Student: The target is an aromatic ring hydroxylase from Spirochaetota, or possibly one domain of it.

Target sequence: MAMASDQDIEDALYDVIDPELNMNIVDLGLVYRTHVAEGNIAEVDFTLTYPGCPLGDSIAADIVAQIKKQTDVTEVRANIVWHPPWSHEMMSENARLLMGYPI

Starting minibinder: SLYAEEARLAGEVATLSDLLDIHERELKNHYLRWEAAVKKAGEKRAEELYEEYMKIAKKIKKIIFALQQEHRAVRQELKAVRLAIRQ

Predicted starting complex, target first:
């Protein structure tokens, strides 16, 4: 059984949608780190668009669900991180274009 | 067969990706043309140029949104078929 790669984890995260913005969390720039650690354990550091956002638990649950569905990792650790604070500049060029931010 | 289904879905994903690239580039080109034109325009003309851009952008964004929904759905089907083949 082949171990998942960091890219396999990121590919799965394109299917995790922020339900307020209706856009995947990778294009939104919410994913700060993806890593497959020893033991085939997926680690994901992600943030939210503002402190106190009520979607933290639901997005974390969806991260775990999508990675387990799409890869053979043994465990998923989805960690909310707050630094650096998110800004729209972290969005991909296409996400900024679609949402009307300067590119 | 699962292999035939995998090949069909992979082709559909590639086609949808190419279409997305085309429309995203079209939108970007309209944005850049608008941005350049606004830099040379007076205040009233700048408002007209923005309205013209927004009308075109709205139509292109509708196409992109529809393609993104289909692309995501087909990608998920392809991933499921590939997992089944591995078993």
């Amino acid at each position: 059984m082949a171990m998942a790669s960091d890219q396999d984890i990121e590919d799965a995260l394109y299917d995790v949608i922020d339900p307020e913005l209706n856009m995947n969390i990778v294009d939104l720039g919410l994913v700060y780190r993806t890593h497959v650690a020893e033991g085939n354990i997926a680690e994901v550091d992600f943030t939210l668009t503002y402190p106190g956002c009520p979607l933290g638990d639901s997005i974390a649950a969806d991260i775990v669900a999508q990675i387990k569905k799409q890869t053979d990792v043994t465990e998923v650790r989805a960690n909310i991180v707050w630094h650096p604070p998110w800004s729209h500049e972290m969005m991909s060029e296409n996400a900024r274009l679609l949402m009307g931010y300067p590119i | 067969s699962l292999y035939a289904e995998e090949a069909r879905l992979a082709g559909e994903v590639a086609t949808l990706s190419d279409l997305l690239d085309i429309h995203e580039r079209e939108l970007k080109n309209h944005y850049l043309r608008w941005e350049a034109a606004v830099k040379k325009a007076g205040e009233k003309r700048a408002e007209e140029l923005y309205e013209e851009y927004m009308k075109i952008a709205k139509k292109i964004k509708k196409i992109i949104f529809a393609l993104q929904q289909e692309h995501r759905a087909v990608r998920q089907e392809l991933k499921a078929v590939r997992l089944a083949i591995r078993q």

Tutor: All structures and binding effects we discuss are computed predictions, not measurements.

Student: The first trial is K28A. The binder's K28 forms a salt bridge with target E93 and packs against I103. What happens?

Tutor: Predicted binding is greatly reduced, and no reliable pose emerges. Alanine probably lacks both the charge and the reach to engage E93.

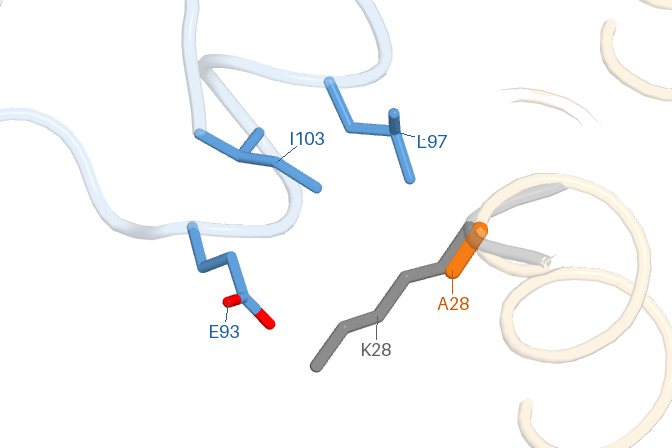
K28A overlaid on the earlier pose near E93, L97 and I103, with the old side chain gray, the new one orange and target residues blue. Only one of the repeated predictions is pictured each time, with dashes for its possible hydrogen bonds; a bond that most other predictions lack is treated as absent in the text.

Student: What about E70L? Binder E70 has no consistent contact with the target.

Tutor: Predicted binding is essentially unchanged. Leucine makes no lasting contact either, which likely explains the indifference. We keep E70.

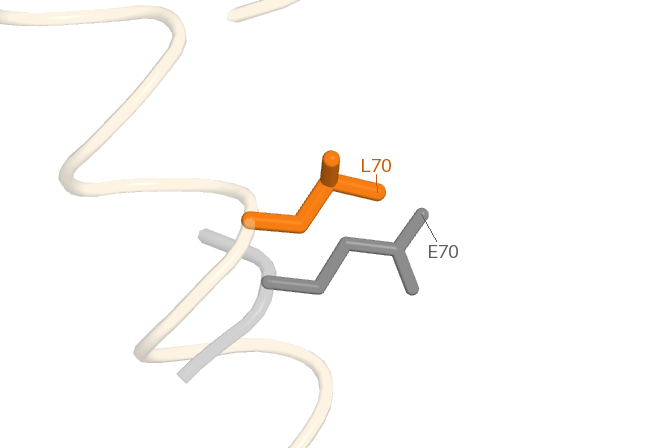
E70L, with no target residue near enough to draw.

Student: And Y31Q? The binder's tyrosine rests against target L97 and I103.

Tutor: It ranks far worse, without a dependable pose. Polar, flexible glutamine is presumably a poor substitute for a broad ring against those hydrophobic side chains.

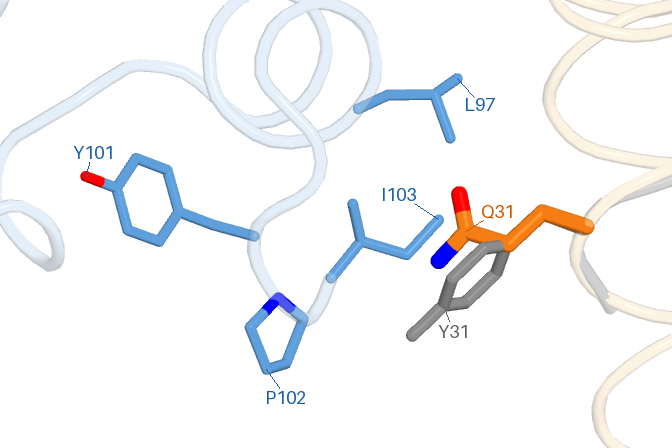
Y31Q overlaid on the earlier pose near target L97, Y101, P102 and I103.

Student: Suppose Y31F comes with K61E. Binder Y31 touches L97 and I103, while K61 packs against target L98 and hydrogen-bonds to its backbone.

Tutor: The pair comes out far behind in the prediction, with no trustworthy pose. Removing the hydroxyl, reversing the charge or both could be responsible.

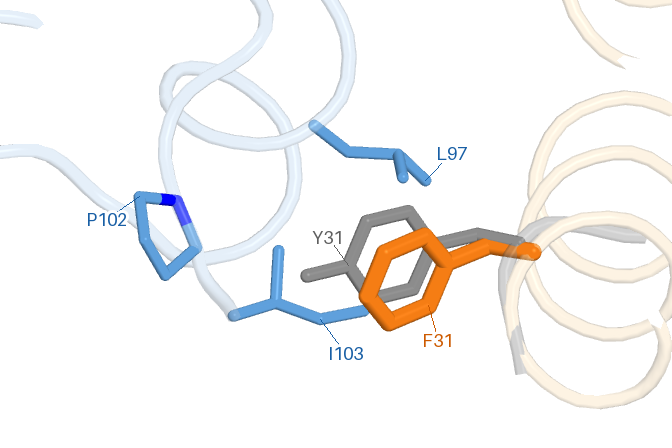
Y31F overlaid on the earlier pose near target L97, P102 and I103.

Student: How about L32R with K79Y? Binder L32 has no steady contact. K79 forms a salt bridge with target D15 and a hydrogen bond with Q70.

Tutor: This outperforms the starting design in silico and becomes the running best. R32 pairs with target E93 and touches I103, which binder K28 stops touching. Y79 hydrogen-bonds to D15 and Q70 and packs on K69 and Q70, while binder Q76 gains a hydrogen bond to K69. The added charge pairing and ring packing may both help, but we cannot divide the credit.

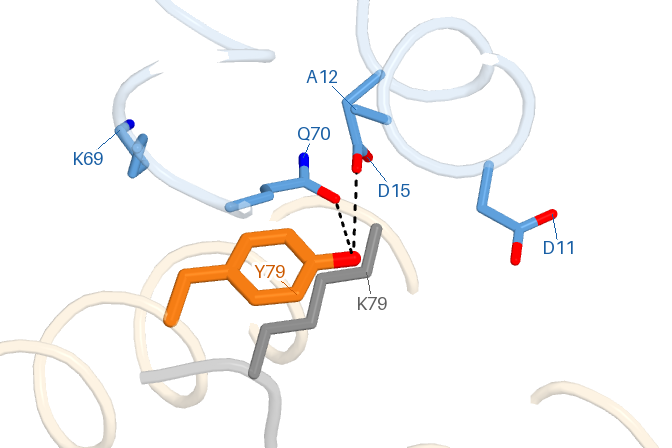
K79Y beside target D11, A12, D15, K69 and Q70.

Student: What does F65N do to that design? Binder F65 only grazes target N22.

Tutor: It ranks far worse, and the pose becomes uncertain. So faint a contact doesn't explain that. Perhaps the binder's helix suffers, since asparagine is a poor helix former.

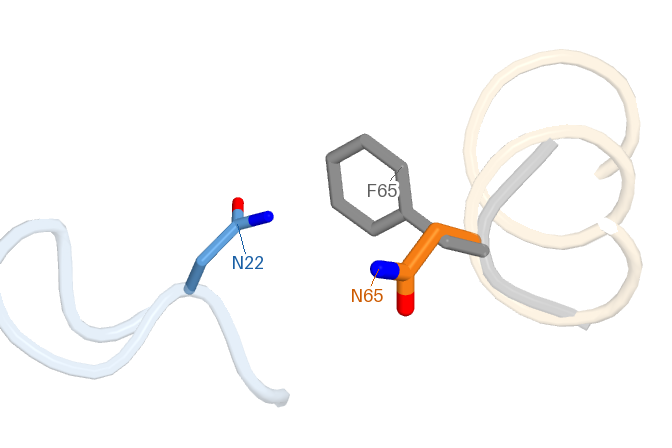
F65N overlaid on the earlier pose near target N22.

Student: And Q68F, where the binder's glutamine just brushes target L98?

Tutor: Predicted binding is sharply reduced, with no convincing pose. A rigid ring might crowd the interface, though the contacts don't establish that.

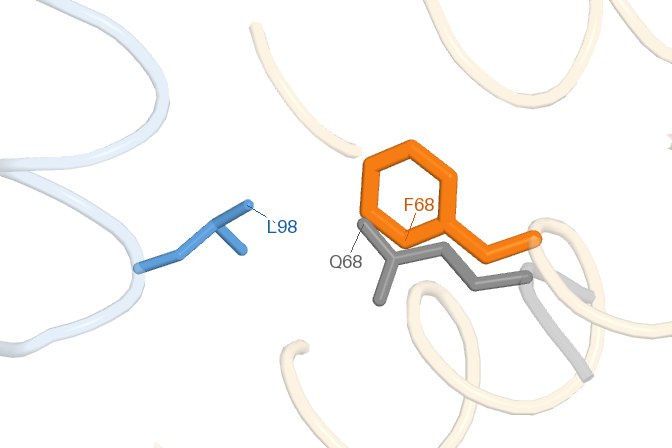
Q68F beside target L98.

Student: What about E35Q? Binder E35 makes no stable contact with the target.

Tutor: It comes out ahead in the prediction and is the new running best. Q35 makes no stable contact either, and binder R32 loses its packing on I103, so contacts don't account for the gain. Shedding a negative charge may suit this acidic target.

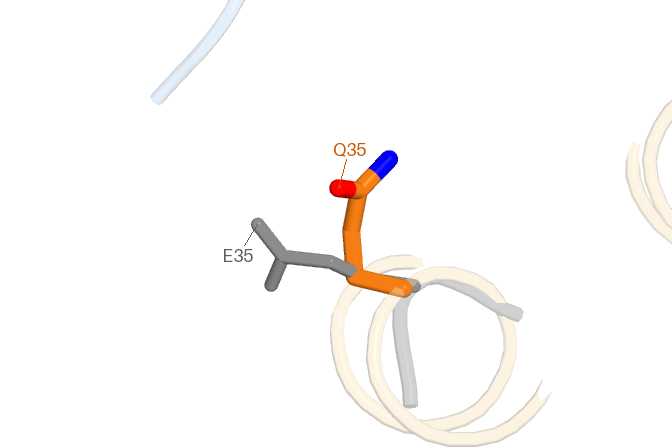
E35Q, with no target residue near enough to draw.

Student: Take K61L. The binder's lysine lies against target L98 and bonds to its backbone.

Tutor: It underperforms by a wide margin in silico, yielding no reliable pose. Leucine offers hydrophobic surface but cannot donate a side-chain hydrogen bond, which suggests that lysine's amino group matters.

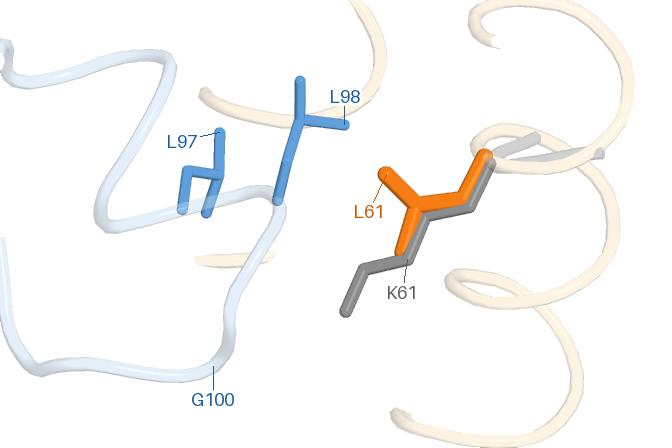
K61L overlaid on the earlier pose near target L97, L98 and G100.

Student: How does Y31H fare? In the running best, Y31 packs on target L97 and I103 and also hydrogen-bonds to the I103 backbone.

Tutor: It ranks far worse. Histidine still touches both residues, but that bond is gone, as is one from binder R72 to the backbone of target D15. The smaller ring probably cannot match tyrosine's fit and reach.

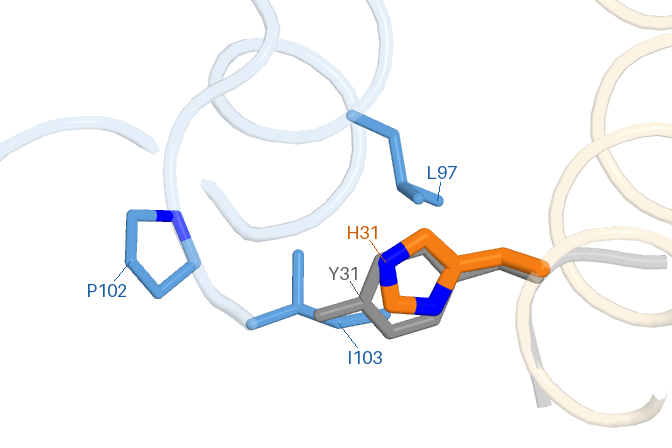
Y31H beside target L97, P102 and I103.

Student: And Y31W with R72K? Y31 has those same contacts, and binder R72 packs on target I17 and bonds to the D15 backbone.

Tutor: Predicted binding is greatly reduced, and no pose is dependable. Tryptophan may be too bulky, or lysine may fail to reproduce arginine's bonding. This trial cannot separate them.

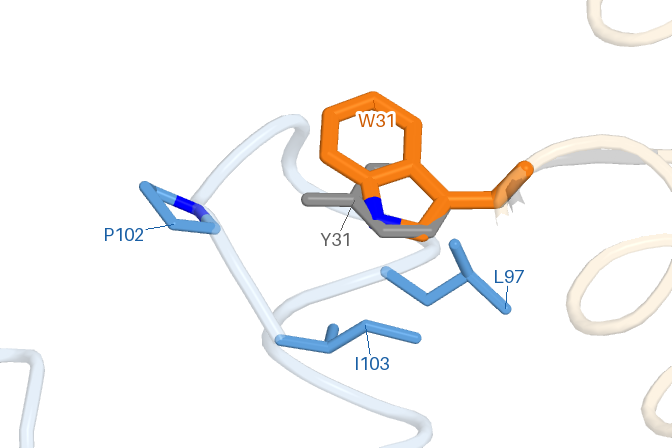
Y31W overlaid on the earlier pose near target L97, P102 and I103.

Student: What about E24F? The binder's glutamate hydrogen-bonds to target N94.

Tutor: It ranks better and takes over as the running best. F24 gives up the hydrogen bond and packs against N94 and L98. Covering the hydrophobic L98 is likely worth more than the polar contact, and another negative charge is removed.

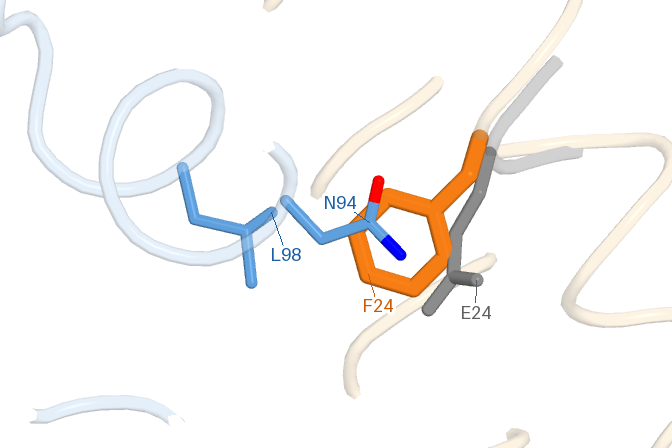
E24F beside target N94 and L98.

Student: Now Y31F and K61E on this background. Binder Y31 packs on target L97 and I103, K61 packs on L98, and each bonds to the target's backbone.

Tutor: The pair again comes out far behind in the prediction. F31 keeps the packing, E61 only skims L97 and L98, and both backbone bonds vanish. Binder Q76 also loses a hydrogen bond to target Q66. The missing backbone bonds are a plausible cause, though neither mutation can be singled out.

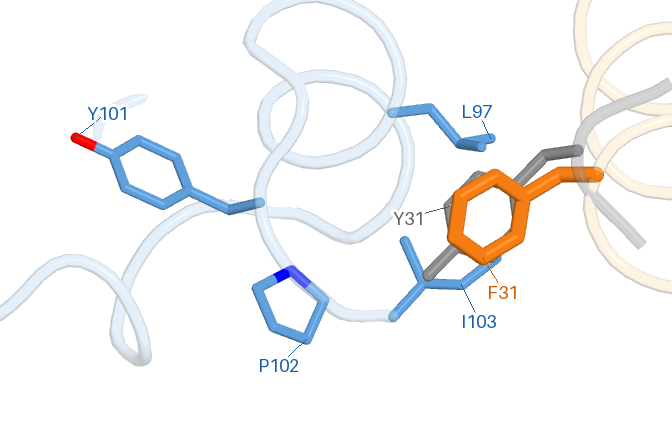
Y31F beside target L97, Y101, P102 and I103.

Student: And K28F? Binder K28 now packs on target E93 and L97, with its salt bridge to E93.

Tutor: It heavily underperforms the running best in silico. The ring packs against E93 and I103, but the salt bridge is lost. Together with alanine, this suggests that bulk cannot replace the charge.

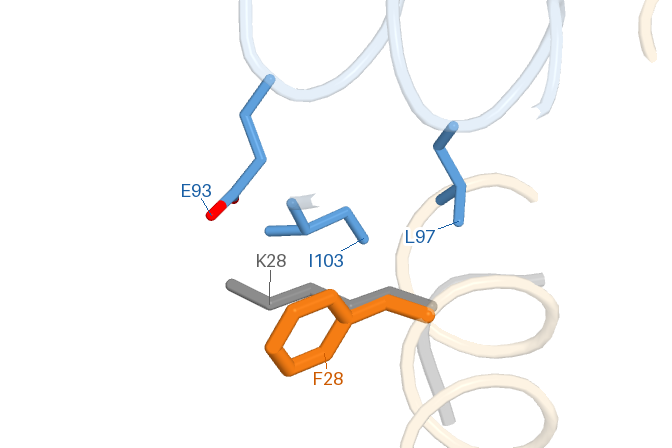
K28F beside target E93, L97 and I103.

Student: What happens with R75E? Binder R75 forms a salt bridge with target D15.

Tutor: Predicted binding is strongly reduced. E75 holds no steady contact, binder R72 loses its bond to the D15 backbone, and binder Q76 loses its bonds to Q66 and K69. Repulsion between E75 and D15 probably loosens this whole stretch.

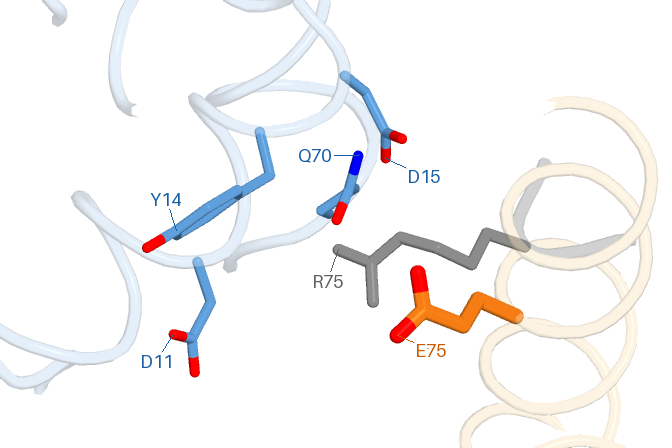
R75E beside target D11, Y14, D15 and Q70.

Student: How about K28R, at the lysine that pairs with target E93 and touches L97?

Tutor: It ranks about the same, so K28 stays. Arginine keeps the E93 salt bridge and packs on L97 and I103, while binder R72 gains a salt bridge with D15. Either long, positive side chain seems to serve.

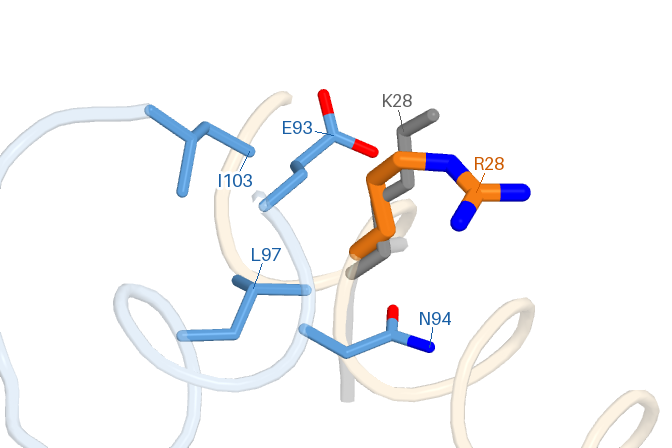
K28R beside target E93, N94, L97 and I103.

Student: And Y31Q with Y79R? Binder Y31 packs on target L97 and I103 and bonds to the I103 backbone. Y79 hydrogen-bonds to D15 and Q70, packing on both and on K69.

Tutor: This ranks far worse. Q31 makes only glancing contacts, and R79 pairs with target D8 and bonds to the Q70 backbone. Elsewhere in the binder, K28 picks up I103 and R72 pairs with D15, but Q76 loses its bonds to Q66 and K69. Y31Q alone was very costly earlier, so it may explain the drop, and the effect of Y79R remains unknown.

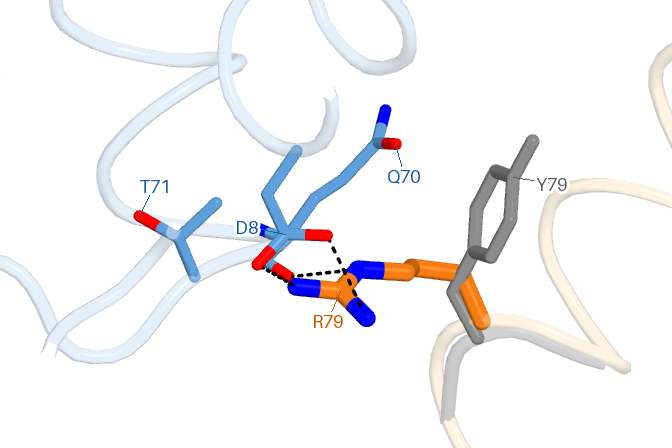
Y79R near target D8, Q70 and T71, with the old binder overlaid on the new pose.

Student: Which design is best overall?

Tutor: The one carrying E24F, L32R, E35Q and K79Y. It ranks far better than the start, and its interface is predicted with confidence.

Its sequence: SLYAEEARLAGEVATLSDLLDIHFRELKNHYRRWQAAVKKAGEKRAEELYEEYMKIAKKIKKIIFALQQEHRAVRQELYAVRLAIRQ

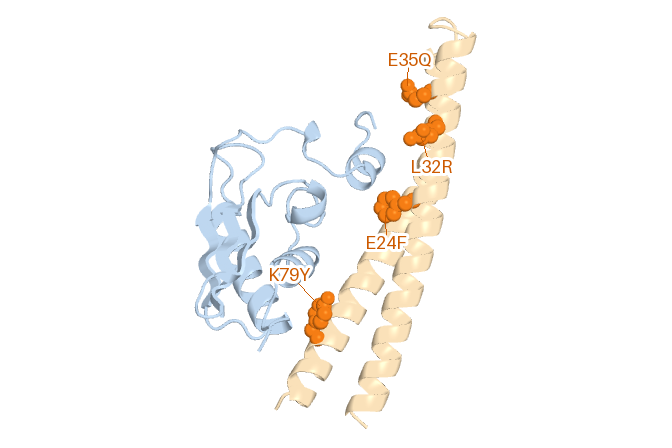
The final complex, with the target pale blue, the binder pale orange and the changed side chains as orange spheres.

Student: So what does this target want from a binder?

Tutor: Around target L97, L98 and I103, the predictions favor hydrophobic packing backed by hydrogen bonds to the backbone. That means phenylalanine at binder position 24, tyrosine at 31 and lysine at 61, with L27 and I64 adding untested packing.

They also favor positive charges facing the target's acids: lysine or arginine at 28 for E93, and arginine at 75 for D15. Nearby, binder R72, Q76 and Y79 engage target D15, I17, Q66, K69 and Q70, though their individual worth is unresolved. Y79 arrived with R32, which has no steady contact in the final model. Neutral glutamine is preferred to glutamate at 35.

The predictions argue against removing the positive charge at 28 or 61, placing an acid at 75, or swapping Y31 for glutamine or histidine. They also disfavor asparagine at 65 and phenylalanine at 68, even though the original residues hardly reach the target.